# Fitting a minibinder to a DUF59 domain

An exposed strand edge offers backbone hydrogen bonds, while a neighbouring helix offers side chains to pack against. How can one small protein satisfy both? That is the problem posed by this site on a DUF59 domain-containing protein from Sphingomonadales.

Target sequence: MGGAEAAANPIAGQISAPAKNATVSDELARITKAVAALCPDDAEIGFEYDGKLRINIDLRKLEDLVKVEILLPGMCGGIFSDAQRGMVENRPFLHRLTALVDR

Starting binder, 66 residues: MSKKKKEIIDLDDVTIEIIIDEEKGITIRFTPKSNPKLKLIFKNKKVDPETLKTILELGLSIIKNL

Backbone model:
Amino acid sequence: MGGAEAAANPIAGQISAPAKNATVSDELARITKAVAALCPDDAEIGFEYDGKLRINIDLRKLEDLVKVEILLPGMCGGIFSDAQRGMVENRPFLHRLTALVDR
Amino acid sequence: MSKKKKEIIDLDDVTIEIIIDEEKGITIRFTPKSNPKLKLIFKNKKVDPETLKTILELGLSIIKNL
């Protein structure tokens, strides 16, 4: 058991606790669905965790990235911050938007 | 150069791609068959069975709610 209660950040603790996984999965599903609705059919949505949770949205057209970049701060009750453009390793045709996910 | 291992698991409602890279860690991609435009991707630096199991459980649960 080992005091896996390092859940000061609720999302950061999900990986180690099954009951928290159920709550996180509902939250991430809603987030994913909302973001996907803004995106064209060939977009890729991912999550990356390394102490902080980030969403990665990979888009084939810059105009789609700009649209998502403008709309993201107002989505899902304002949980997204620090939106930045990035590169996708070995796929230079993709435009990446990454943001912190608070929750 | 690091070696990659790729596994594909094809279930009734989802395709799961698991990529294990010695340098980059683990990448798991879920593609729901009901909405294939959506690609749900998880990355983590640590490559261990507990992390893999947790990500698989989380991703499958999310897919069921989409």

The structures and outcomes here all come from computation, not measurement. Initially, the binder's fourth strand pairs with target Ile45 and Phe47, and its helix lies against the target helix bearing Ser25 and Ala29. Mutations are always in the binder, and each mutant is compared with the baseline, the best design so far.

## The strand edge and its surroundings

Where does S2N+S34G+E57N stand against the baseline in predicted binding? About level, so it is not kept. Neither the two loop positions nor helix position 57 makes steady contact with the target, before or after.

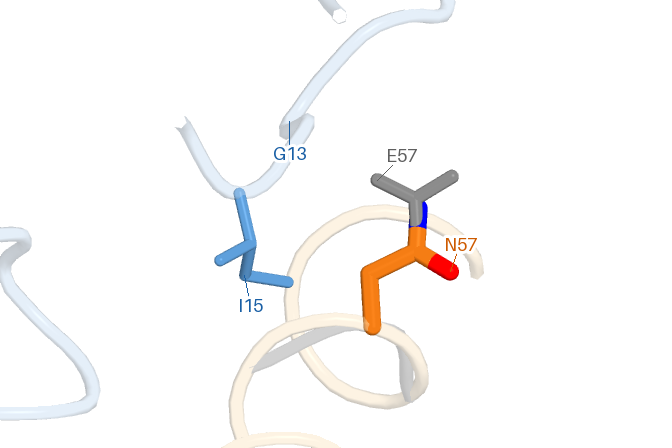
E57N near target Gly13 and Ile15, with the old side chain gray, the new one orange and target residues blue. These views use one predicted model apiece and draw its polar contacts as dashes; some don't hold up in repeat predictions, and the text doesn't count them.

With N35R+P36V, would the binder be expected to hold on more firmly? Yes, and this becomes the baseline. Neither fourth-strand position has steady target contact in either version. Replacing proline may favor a regular strand, but the mutations are not tested separately.

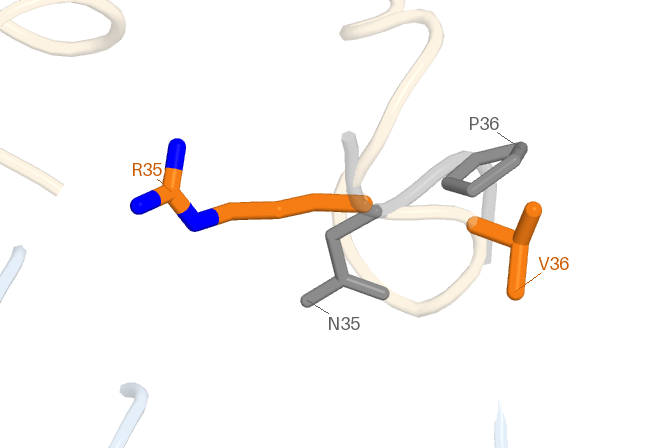
N35R+P36V, with no target residue close enough to draw.

Does K39A+K43P+N65K damage the modelled interface? No, binding likely benefits, and all three are kept. Asn65 only grazes the target, whereas Lys65 forms a salt bridge with target Asp26 and hydrogen bonds to Ser25 and the Ala22 backbone. Ala39 preserves strand pairing, while Pro43 gives up a backbone bond to target Tyr49 and packs against Glu48 and Asp50. The pose also shifts, so credit cannot be divided.

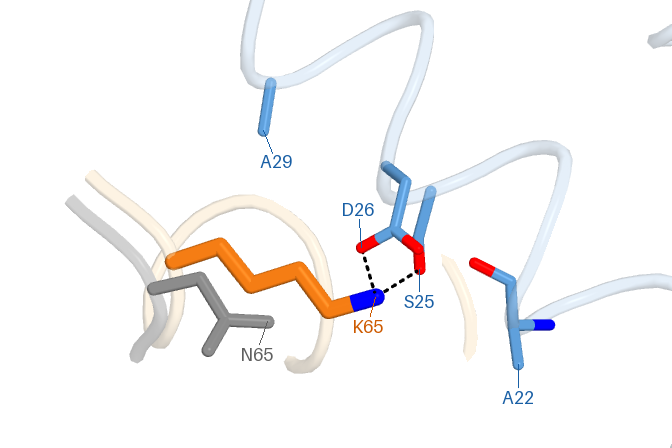
N65K beside target Ala22, Ser25, Asp26 and Ala29.

## Where the helices meet

Is I62A predicted to improve, impair or maintain binding? It likely impairs it severely, leaving no reliable pose. Binder Ile62 nestles against target Ser25, Leu28 and Ala29, and alanine's lone methyl probably cannot fill that space.

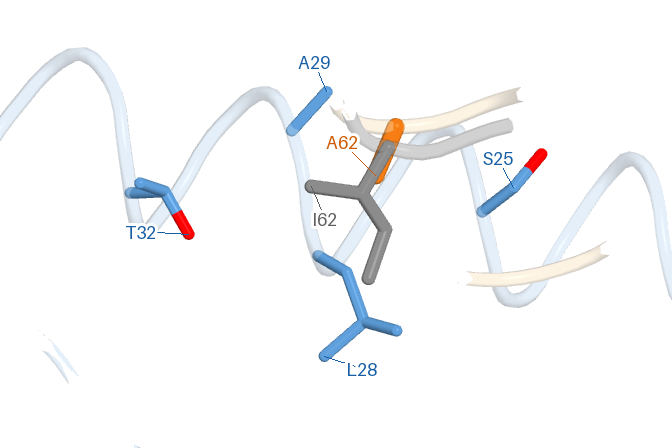
I62A beside target Ser25, Leu28, Ala29 and Thr32.

What does F42Q+P43A+K65R+L66F mean for predicted binding? A large reduction, with no dependable placement. All four positions make contacts in the baseline, including Phe42 with target Ile11 and Tyr49, and Leu66 with target Ala29, Thr32 and Lys33. No single mutation can be blamed.

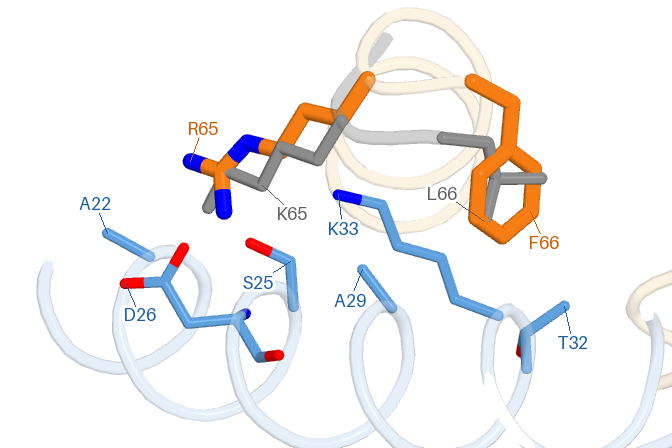
K65R+L66F, overlaid beside target Ala22, Ser25, Asp26, Ala29, Thr32 and Lys33.

Where does K24F+V36L+S61Q+I62Y rank in predicted binding? Far behind the baseline, and its pose is uncertain. Phenylalanine cannot reproduce Lys24's salt bridge with target Glu89, and tyrosine may overfill Ile62's space. Val36's packing and Ser61's hydrogen bond to target Ser25 are also at stake.

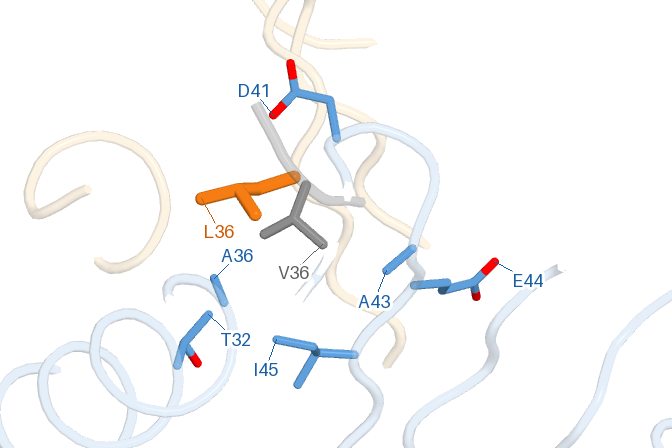
V36L, overlaid beside target Thr32, Ala36, Asp41, Ala43, Glu44 and Ile45.

## The binder's sheet and the helix beside it

Would R29M+I41T be expected to give a firmer hold? No, a weaker one. Thr41 retains the backbone bonds to target Phe47 and Tyr49. Met29 escapes the like charge of target Arg91 but forfeits a salt bridge with Glu44, and binder Lys65 loses some contacts too.

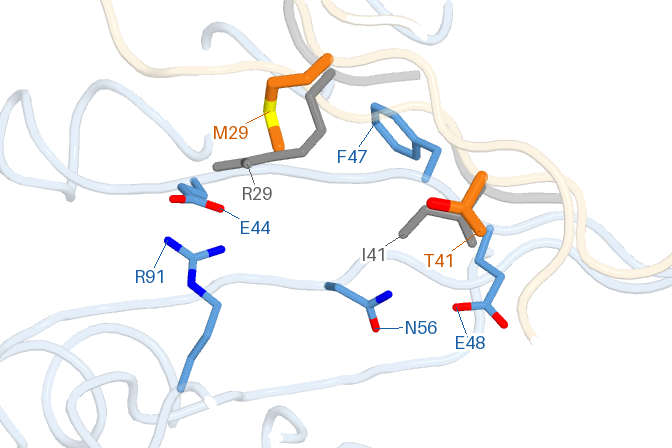
R29M+I41T near target Glu44, Phe47, Glu48, Asn56 and Arg91.

Does P32V harm the modelled interface? No, binding likely benefits greatly, making this the baseline. Neither residue contacts the target steadily. Binder Arg35 gains packing on target Asp42, while Arg29 loses its salt bridge and Val36 some packing, which hardly explains the gain. Valine, with its backbone NH and preference for strands, may steady the binder's third strand.

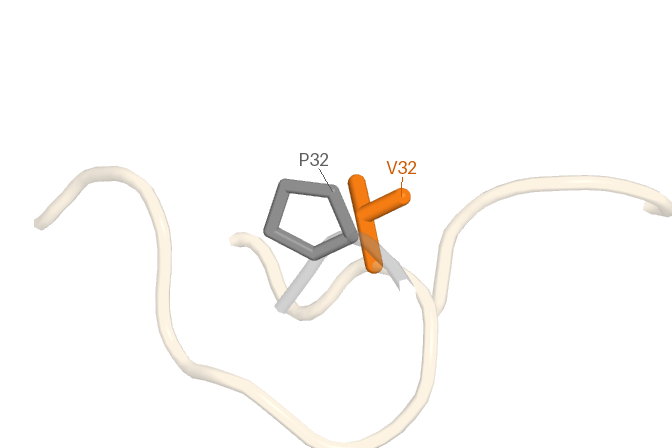
P32V, with no target residue close enough to draw.

Should L40K+I62M improve, impair or maintain predicted binding? It impairs it greatly, and no convincing pose emerges. Lysine puts a charge where Leu40 packs against target Phe47, and flexible methionine may fit the target helix less snugly than isoleucine. Either could be responsible.

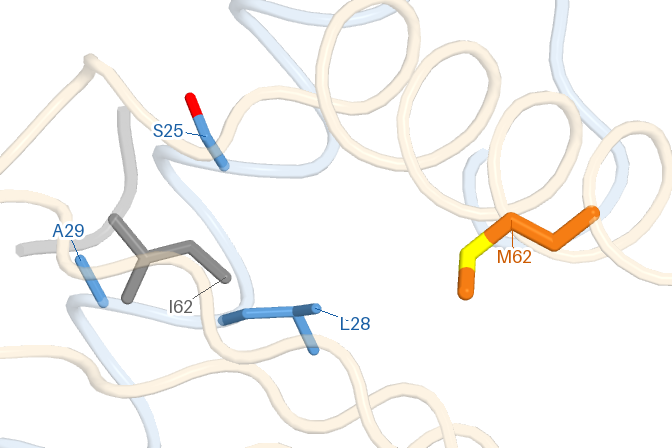
I62M, overlaid beside target Ser25, Leu28 and Ala29.

## Polar and aromatic contacts

What is the predicted consequence of S61D? Reduced binding. Binder Ser61 hydrogen-bonds to target Ser25, whereas aspartate only brushes it. Losing that bond may be the cost, and a new contact between binder Phe42 and target Ile11 does not compensate.

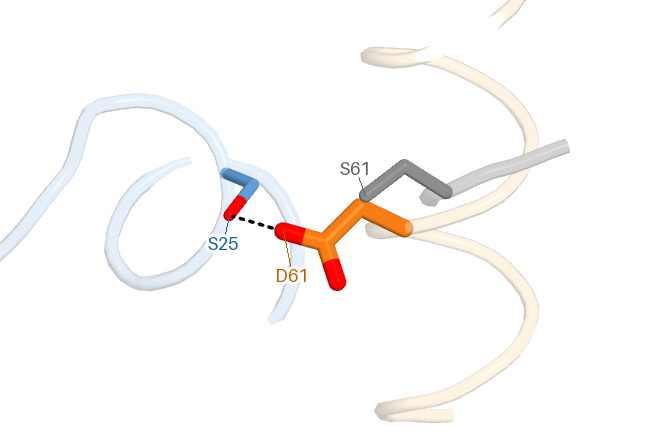
S61D beside target Ser25.

Where does E23D+S61D stand in predicted binding? Behind the baseline. Loop position 23 has no steady target contact with either acid, and the bond to target Ser25 disappears again, consistent with S61D alone.

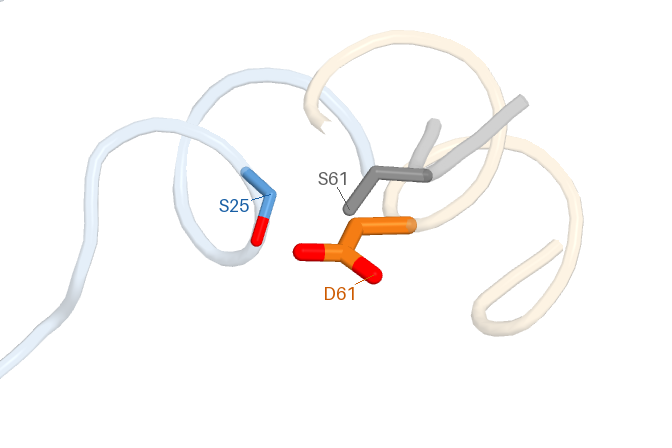
S61D, from the double mutant, beside target Ser25.

Would A39S be expected to tighten the hold? No, it loosens it. Both residues make the same backbone bonds to target Ile45 and Phe47, so the contacts leave this loss unexplained.

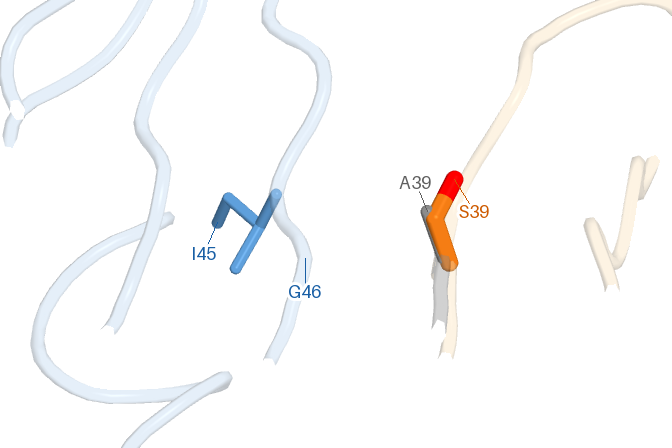
A39S beside target Ile45 and Gly46.

Does F42L+L58F+I62K damage the modelled interface? Yes, binding likely suffers badly, and the binder has no settled placement. The mutant removes the ring lying against target Tyr49, adds bulk by target Val24 and Ser25, and brings charge to Ile62's largely nonpolar spot. Each could contribute.

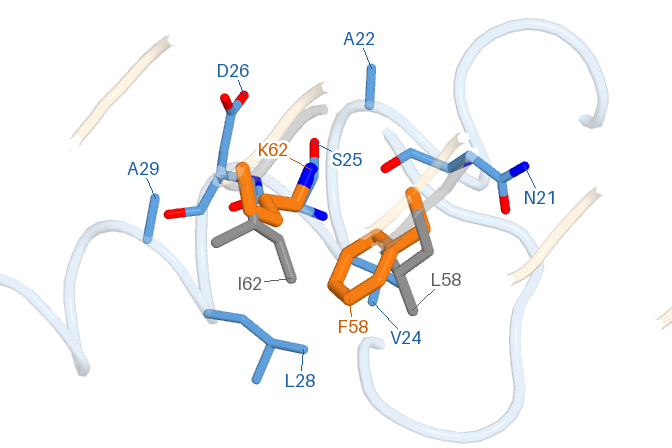
L58F+I62K, overlaid beside target Asn21, Ala22, Val24, Ser25, Asp26, Leu28 and Ala29.

Is F42E predicted to improve, impair or maintain binding? It likely impairs it severely. Phe42 packs against target Tyr49, but glutamate finds no steady partner. The pose shifts and binder Lys24 loses its salt bridge to target Glu89, suggesting that the ring helps seat the binder.

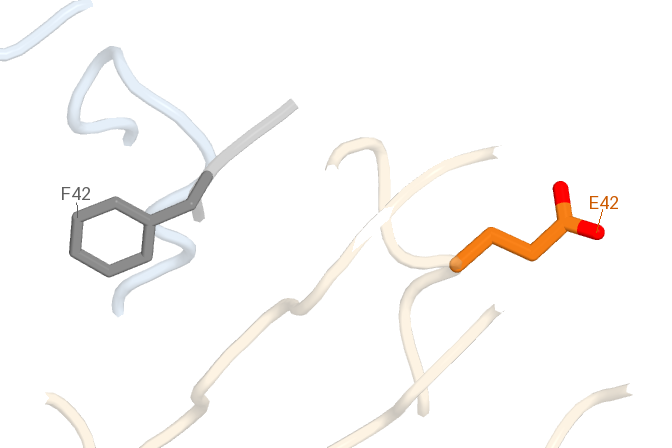
F42E, with no target residue close enough to draw.

## The rim of the interface

What does T15R+I20T+K53E+E57N do to predicted binding? It enhances it, and all four are carried forward. None touches the target steadily, before or after. Binder Phe42 gains contact with target Ile11, and Ser61 loses its hydrogen bond. The benefit may be indirect, through the binder's fold or surface charge.

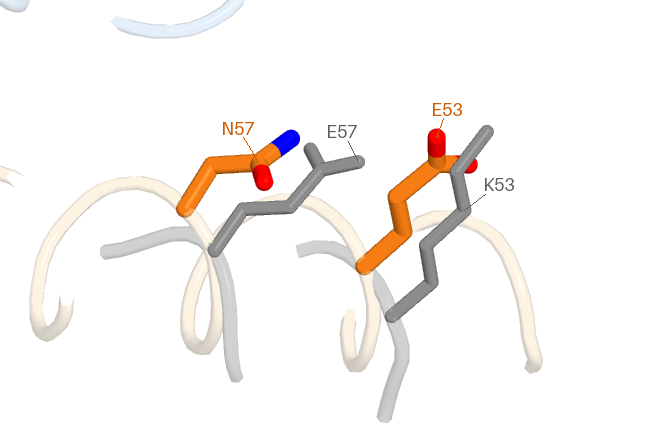
K53E+E57N, with no target residue close enough to draw.

Where does K45A+D48T+T51V fall in predicted binding? Behind the baseline, although binder Arg29 regains its salt bridge with target Glu44. These loop and helix positions make no steady target contact in either design, so the cause is unclear.

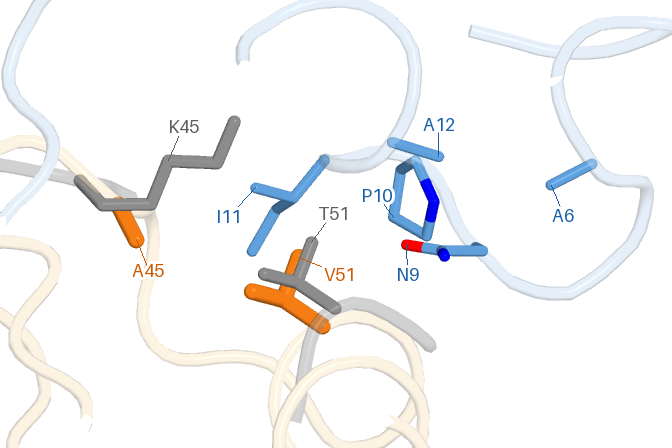
K45A+T51V near target Ala6, Asn9, Pro10, Ile11 and Ala12.

With K4V+S61D, would the binder be expected to hold more firmly? No, about as firmly as before, and the baseline stays. Position 4 has no steady contact, and Ser61 now only skims target Ser25, as aspartate does. Perhaps S61D costs something only when there is a hydrogen bond to lose, though K4V could mask an effect.

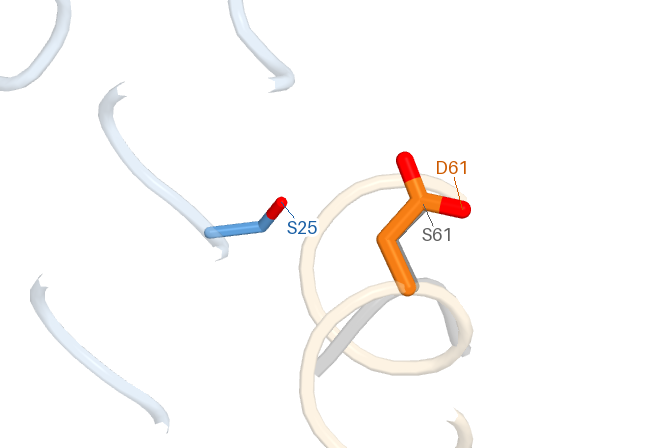
S61D next to target Ser25.

Does K5R+I19E+D48T harm the modelled interface? Yes, binding likely suffers. None of these positions contacts the target steadily, and binder Lys37 even gains a backbone bond to target Ile45. Glutamate at 19 might unsettle the binder's second strand, but the contacts offer no explanation.

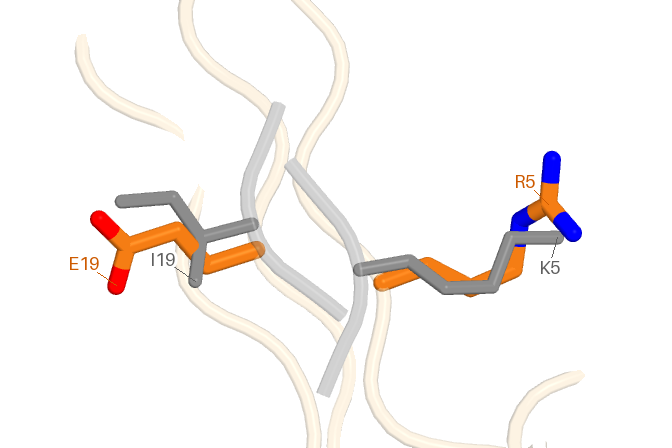
K5R+I19E, with no target residue close enough to draw.

Should K37R+I41M+I62A+L66F improve, impair or maintain predicted binding? It impairs it greatly. Arg37, like lysine, only grazes the target, while Met41 and Phe66 touch more target residues than their predecessors. Ala62, however, loses target Leu28 and Ala29. Given the result of I62A alone, it is the likeliest cause.

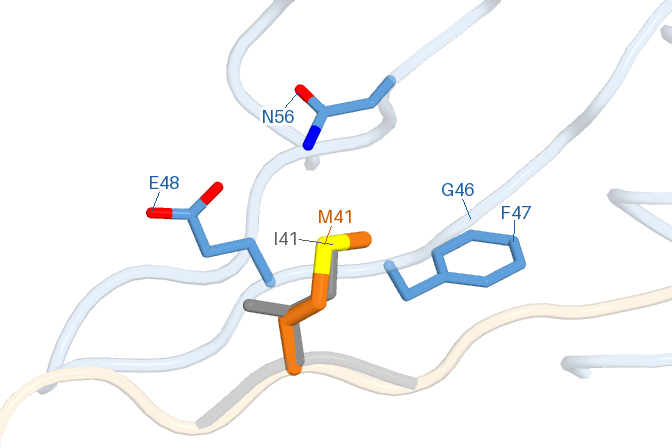
I41M beside target Gly46, Phe47, Glu48 and Asn56.

## What the target asks of a binder

The best design carries T15R+I20T+P32V+N35R+P36V+K39A+K43P+K53E+E57N+N65K. It ranks far above the start, with a confidently predicted interface.

Final binder: MSKKKKEIIDLDDVRIEIITDEEKGITIRFTVKSRVKLALIFPNKKVDPETLETILNLGLSIIKKL

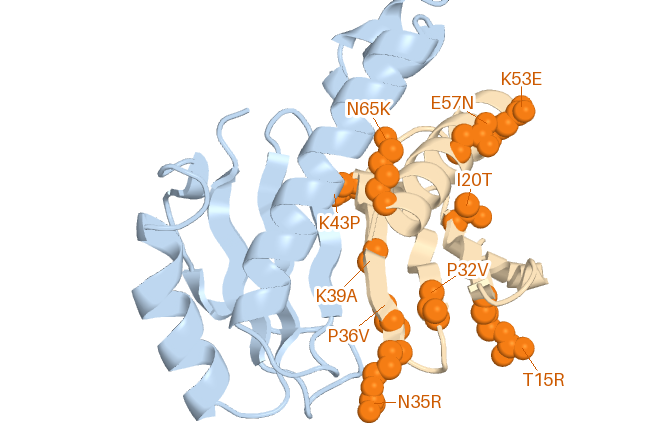
The final complex, with the target pale blue, the binder pale orange and side chains that differ from the start as orange spheres.

Along the strand edge, the predictions favor backbone pairing from binder positions 39 and 41 to target Ile45, Phe47 and Tyr49, with alanine rather than serine at 39. Nonpolar side chains flank that pairing: Leu38 and Leu40 against target Phe47, and Phe42 against target Ile11 and Tyr49. Within the binder's sheet, valine is strongly preferred to proline at 32.

Against the target helix, they favor branched, nonpolar Ile62 over target Leu28 and Ala29, with Leu58 and Leu66 packing on either side. Binder Lys65 and Lys24 complement target Asp26 and Glu89, though neither is tested alone.

Above all, the predictions argue against shrinking Ile62 or putting an acid in place of Phe42. Every mutant altering either position fares far worse, even one that adds contacts elsewhere.